# Minibinder mutations against [ribosomal protein bS18]-alanine N-acetyltransferase

The starting design was a 63-residue minibinder with two helices followed by two strands, modelled against [ribosomal protein bS18]-alanine N-acetyltransferase. All structures and binding effects described here were computed, and none was measured.

Target: MLGRLGISYDDGSKDPDEIFNIAGYVSVWYQGDEAHITEIAVKGTLRGRGVGELLLIGSLKAAIGHGSKVMTLEARVSNFIAHRLYQKYSFKSVGIRKAYYSDNREDAVIMTTSPIDTPDYSALFNGLQESYLARWGRMDIQEY

Starting design: MSEESREAARILRRIVAALRAGDWEEERRLLRELREVLGLDRGVPSERERADESRVIVVVLRR

The two are predicted to dock like this:
């Protein structure tokens, strides 16, 4: 279904040797009903071009396909752009880890989605994917 | 195919092996190598140490 929306998602069938022009990645760890984003990395020259949002979309697609009930992450309290992006995908703050980041001792906000295994979330997420496609066009996601 | 792309593919193959073996330390070490080869900027990784399963999602540019 989602391939009909112009966002290509491959669930790990493509050989790594066939992957070119990597723009970024996200690592997702699963435990119980939770999918946790452990890190996101984007090419610096591609910041502001929708790569981070596509990585978030890909991680949510993976978590939903895995059967997770929520997705979680940590973000710097000062990263207001990332907070707004996450909130768009239903993430809300549920806690603070004090002095979490070693470089500047900045606090982290812990964020969690609403339940992602529900019809309400599917409706939200489908609309957001359509908006993404309308703004940025097609990009390829490959899950491993 | 460029040398950068060839090296990234080698690292990604090893990442896939590490995550399937549940070797989270090796997965993180190889992700660092991938970031260095591709010039990726990242946030600080989560302090989580255990998972039932791990996946890596990659965004690629066309062609």
């Amino acid at each position: 279904m989602l391939g009909r929306l112009g966002i290509s998602y491959d669930d790990g069938s493509k050989d790594p040797d066939e992957i070119f022009n990597i723009a970024g990645y996200v690592s997702v760890w699963y435990q119980g009903d939770e999918a946790h984003i452990t890190e996101i990395a984007v090419k610096g020259t591609l910041r502001g071009r929708g790569v981070g949002e596509l990585l978030l979309i890909g991680s949510l697609k993976a978590a939903i396909g895995h059967g997770s009930k929520v997705m979680t992450l940590e973000a710097r309290v000062s990263n207001f752009i990332a907070h707004r992006l996450y909130q768009k995908y239903s993430f809300k703050s549920v806690g603070i880890r004090k002095a979490y980041y070693s470089d500047n001792r900045e606090d982290a906000v812990i964020m969690t989605t609403s339940p992602i295994d529900t019809p309400d979330y599917s409706a939200l997420f489908n609309g957001l994917q359509e908006s993404y496609l309308a703004r940025w066009g097609r990009m390829d996601i490959q899950e491993y | 195919m460029s040398e950068e792309s060839r090296e990234a593919a080698r690292i990604l193959r090893r990442i896939v092996a590490a995550l399937r073996a549940g070797d989270w330390e090796e997965e993180r070490r190889l992700l660092r190598e991938l970031r260095e080869v591709l010039g990726l900027d990242r946030g600080v990784p989560s302090e989580r140490e255990r998972a039932d399963e791990s996946r890596v999602i990659v965004v690629v540019l066309r062609r």

The binder's second strand paired with the target strand running from Ala23 to Tyr30 and with the target's C-terminus. Its first strand met target Thr38 to Lys43, while its helices covered target Pro16, Tyr25, Trp29 and Tyr144. Each design was compared with the best one so far, called the reference.

## 1. R48A

The R48A variant was predicted to bind less avidly than the reference. In a binder loop, Arg48 had formed a salt bridge with target Glu34 and lain against target Trp29 and His36. Alanine kept only the Trp29 contact, suggesting that the long, charged side chain mattered.

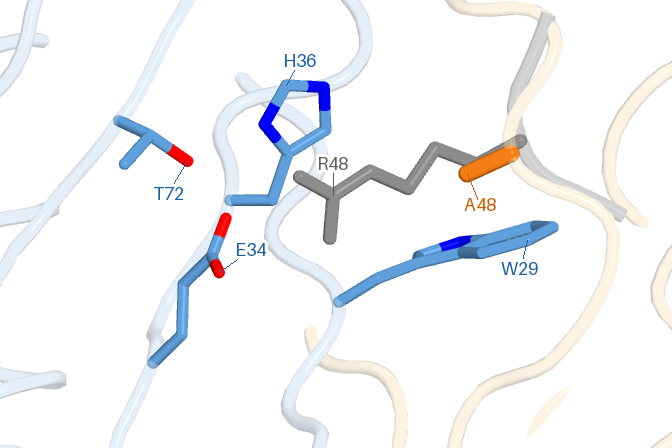
R48A near target Trp29, Glu34 and His36, with the old side chain gray, the new one orange and target residues blue. The close-ups each come from a single predicted structure, whose polar contacts are dashed; the description keeps to bonds found in a majority of the models.

## 2. R50S

R50S was predicted to improve binding, and this design became the reference. Arginine and serine at this loop position both only grazed target Trp29 and Gln31. Elsewhere, binder Arg63 gained a contact with target Phe20, but the local contacts did not explain the result.

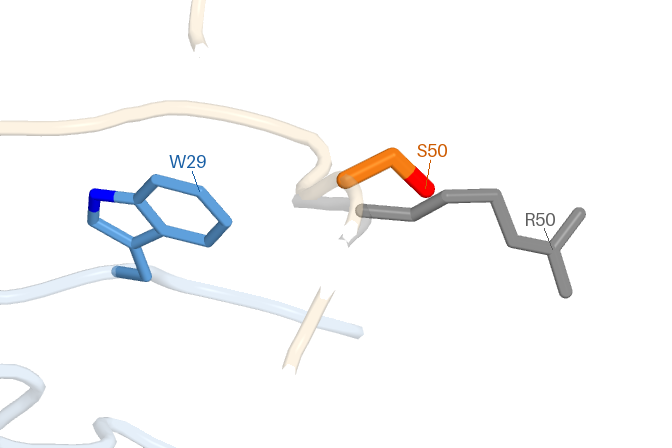
R50S beside target Trp29.

## 3. L38I, E47Q and D52Y

With L38I, E47Q and D52Y, predicted binding suffered greatly, and the binder could not be placed reliably. Previously, binder Leu38 had touched target Ile22, Glu47 had met target Tyr100, and Asp52 had hydrogen-bonded to the backbone of target Tyr30 and Gly32. No single mutation could be blamed.

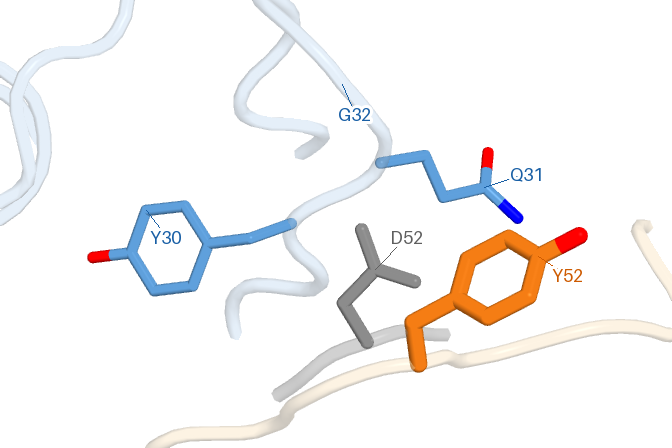
D52Y with target Tyr30, Gln31 and Gly32.

## 4. R48A

Now combined with R50S, R48A performed worse than the reference in the model. The links to target Glu34 and His36 disappeared again, and a new contact between binder Arg42 and target Glu39 evidently did not compensate.

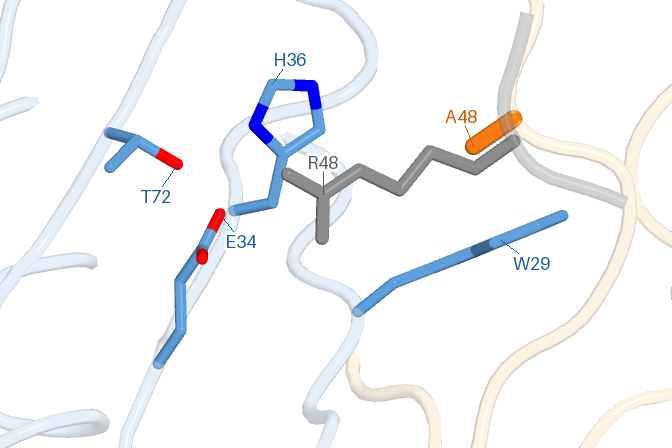
R48A with target Trp29, Glu34, His36 and Thr72.

## 5. A8Y, L38W and S46F

The A8Y, L38W and S46F design was predicted to be a looser binder than the reference. Binder Tyr8 remained peripheral, while Trp38 spread from target Ile22 across Ala23 to Tyr25, Ala41 and Lys43. Binder Phe46 lost serine's hydrogen bonds to target His36 and Thr38, and Leu31 left target Tyr25. The added bulk may have unsettled the fit, although the mutations were not separated.

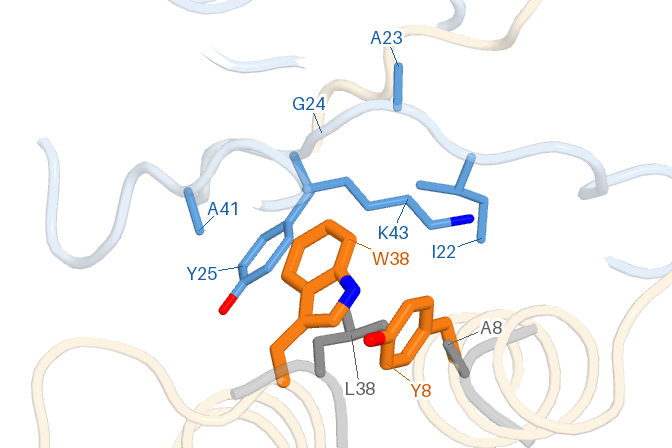
L38W and A8Y near target Ile22, Tyr25 and Lys43, with the old binder laid onto the new pose.

## 6. R55Y

The R55Y variant was expected to bind far less avidly than the reference. On the second strand, tyrosine kept arginine's backbone bond to target Val28 and its contact with target Tyr30, but touched target Glu143 instead of Tyr144. A flexible, positive side chain may suit the acidic C-terminal region better, though the contact changes were small for such a loss.

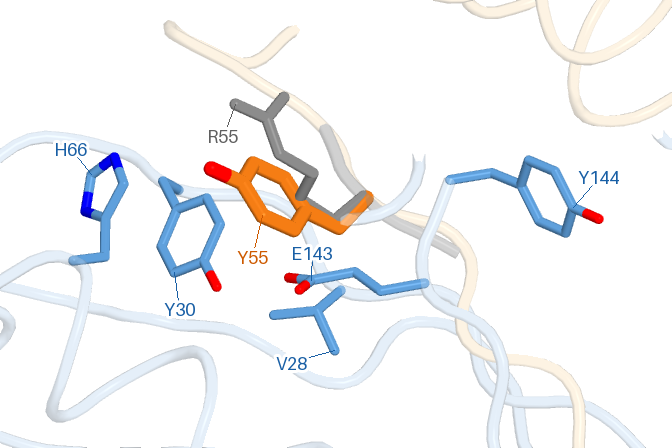
R55Y among target Val28, Tyr30, Glu143 and Tyr144.

## 7. S54A

S54A made no real difference to predicted binding and was not kept. Alanine still rested against target Trp29 but lacked serine's hydrogen bond to it. Binder Glu27 gained a bond to that tryptophan, possibly making up the difference.

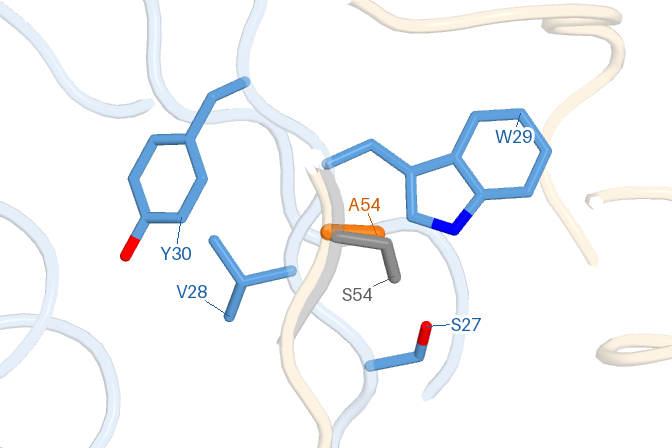
S54A with target Ser27 to Tyr30.

## 8. R13N, L40M and S46L

Under R13N, L40M and S46L, computed binding fell sharply. Binder Met40 preserved leucine's contacts, but Asn13 exchanged a salt bridge with target Asp17 for a contact with target Pro16. Binder Leu46 lost the hydrogen bonds to target His36 and Thr38, and backbone bonding to target Val42 and Tyr100 also vanished. Loosening of the first strand was a plausible cause, though not an isolated one.

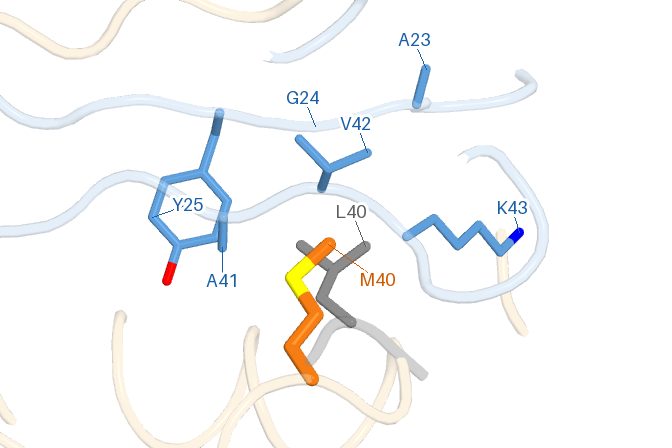
L40M against target Tyr25, Ala41, Val42 and Lys43.

## 9. E53D

The E53D variant performed on par with the reference in the prediction and was set aside. Aspartate retained the backbone pairing and side-chain contact with target Tyr30, as well as the hydrogen bond to target His66. The shorter acid apparently reached far enough.

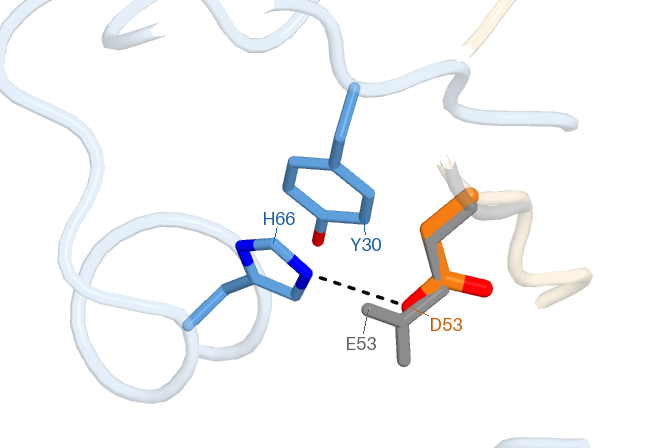
E53D with target Tyr30 and His66.

## 10. E4P, L12F and E53L

The E4P, L12F and E53L design was modelled as a far looser binder, and no dependable arrangement of the complex emerged. It removed the acids that had engaged target Lys43 and His66, and enlarged a leucine nestled against target Pro16, Ile19 and Tyr144. Proline can also distort a helix, so several causes were possible.

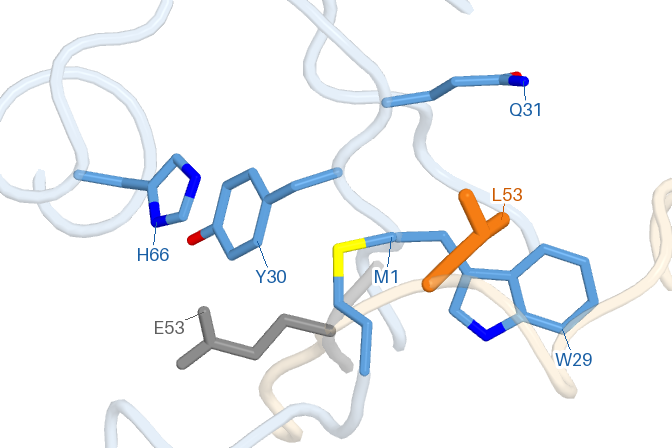
E53L near target Trp29, Tyr30, Gln31 and His66.

## 11. W24Y, R48A and E53S

The variant carrying W24Y, R48A and E53S was predicted to bind much less avidly. Binder Tyr24 still met target Trp29, but Ala48 again lost target Glu34 and His36. Binder Ser53 kept its backbone bond while losing side-chain contact with target Tyr30 and His66. The drop exceeded that for R48A alone, suggesting a further cost from one or both other mutations.

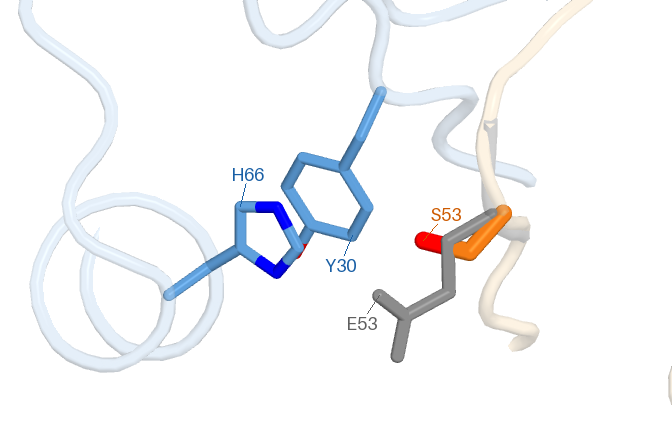
E53S with target Tyr30 and His66.

## 12. A9G

A9G left computed binding about the same and was not adopted. In the first helix, alanine had only brushed target Pro16, Asp17 and Ile19, and glycine stayed near the first two. The methyl group seemed to add little.

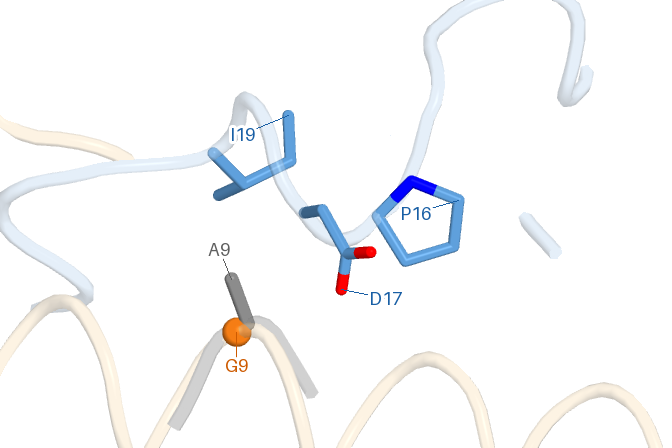
A9G near target Pro16, Asp17 and Ile19.

## 13. R13Q, E27K and L38M

With R13Q, E27K and L38M, modelled binding suffered severely. Binder Gln13 lost the salt bridge to target Asp17 and Lys27 lost the hydrogen bond to target Ser27, while Met38 still touched target Ile22. Binder Trp24 and Arg28 also left target Trp29, so together the mutations may have unseated the helices.

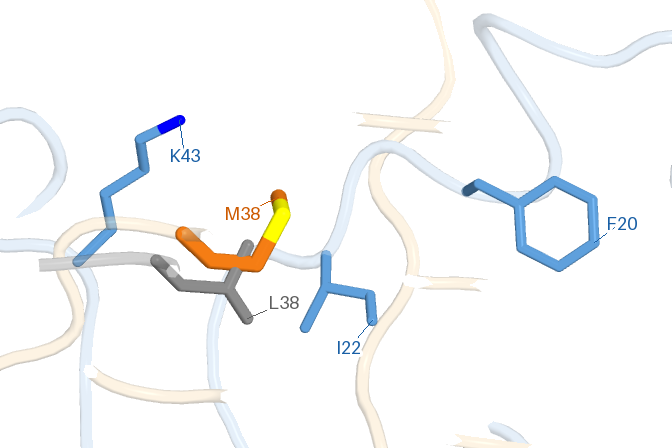
L38M with target Phe20, Ile22 and Lys43.

## 14. P45Q

The P45Q variant was predicted to outperform the reference and replaced it. In the first strand, proline had only skimmed target Thr38 and Glu39, whereas glutamine reached target Tyr101. Binder Val44 shifted from that tyrosine to target Glu39, and binder Gly39 gained a backbone bond to target Gly44. Proline restricts the backbone, so its removal may have let the strand settle.

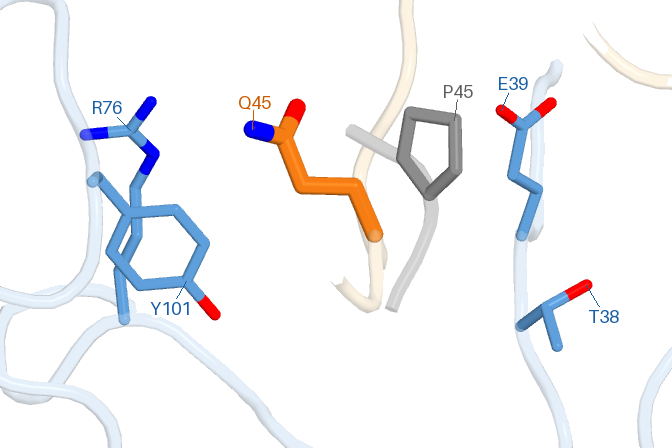
P45Q with target Thr38, Glu39, Arg76 and Tyr101.

## 15. R42L

R42L was computed to be on par with the reference and was not retained here. Leucine still lay against target Glu39 without arginine's salt bridge, and binder Gln45 lost target Tyr101. Neither interaction appeared essential.

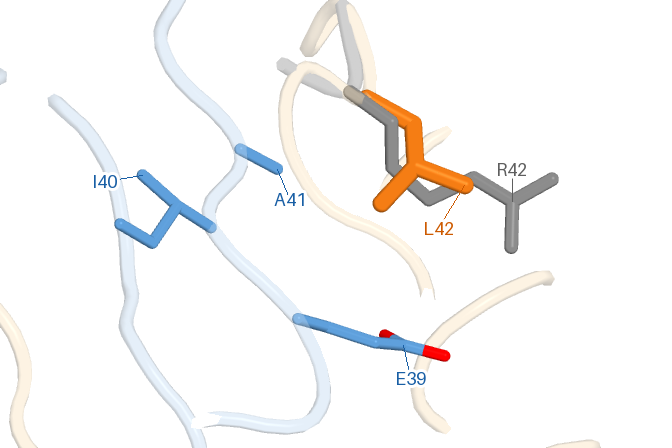
R42L beside target Glu39, Ile40 and Ala41.

## 16. G39Q

The G39Q variant was expected to bind about as well as the reference, which stayed in place. Glutamine in this loop lost glycine's backbone bond to target Gly44 and only skirted target Lys43 and Gly44. That bond was apparently dispensable.

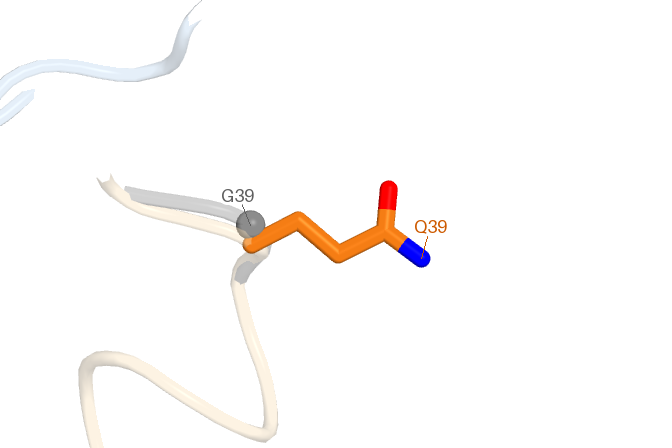
G39Q, with no target residue close enough to be drawn.

## 17. R42L, R62P and R63Q

R42L, R62P and R63Q together were predicted to improve binding and were kept. Binder Leu42 again gave up the salt bridge to target Glu39. Binder Pro62 lost a salt bridge to target Asp140 but also removed a positive charge near target Arg138, while position 63 remained marginal. Elsewhere, binder Arg20 gained bonds to target Ser8 and Asp11. Because R42L alone had been neutral, the gain presumably involved the tail mutations, perhaps through reduced charge repulsion.

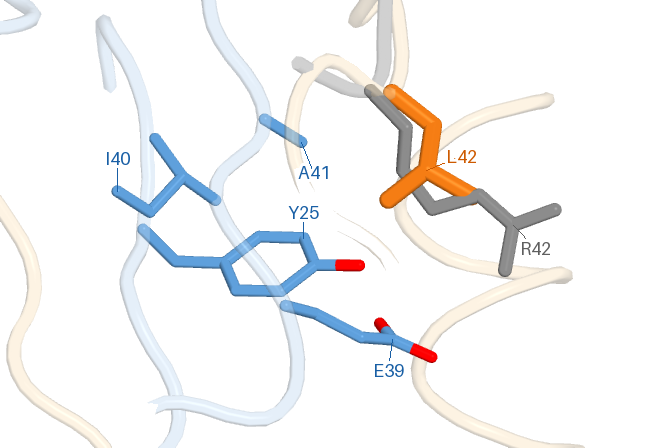
R42L with target Tyr25, Glu39, Ile40 and Ala41.

## Final design

The best design carried R42L, P45Q, R50S, R62P and R63Q. It was predicted to bind far better than the starting design, with a confidently modelled interface.

Final sequence: MSEESREAARILRRIVAALRAGDWEEERRLLRELREVLGLDLGVQSERESADESRVIVVVLPQ

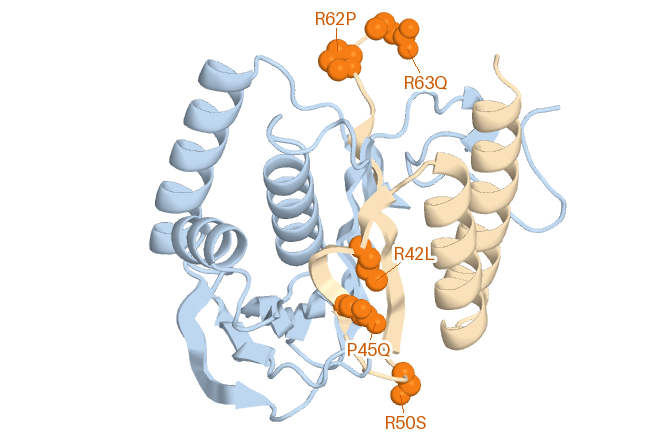
The final complex, with the target pale blue, the binder pale orange and side chains that differ from the start as orange spheres.

## What the predictions favored

The favored designs paired binder residues 52 to 61 with the target's strand edge and C-terminus. Binder Ile57 and Val59 supplied nonpolar contacts to the target helix, while Leu12, Leu31, Leu34 and Leu40 covered target Tyr144 and Tyr25. Most of these residues were never varied, so their roles were inferred from the structures.

The clearest side-chain preferences were for arginine at binder position 48, beside target Glu34 and Trp29, and arginine over tyrosine at 55. Either acid served at 53, facing target His66. Multiple mutations gave weaker support for small, polar Ser46 near target His36, for Arg13 opposite target Asp17, and for retaining Leu38.

The predictions also favored glutamine over proline at binder position 45, serine over arginine at 50 and, tentatively, an uncharged tail near target Arg138. Binder positions 9, 39, 42 and 54 tolerated the substitutions tried. The changes to avoid were removing the polar anchors at 48 and 55 and, less certainly, adding bulk at 38 and 46.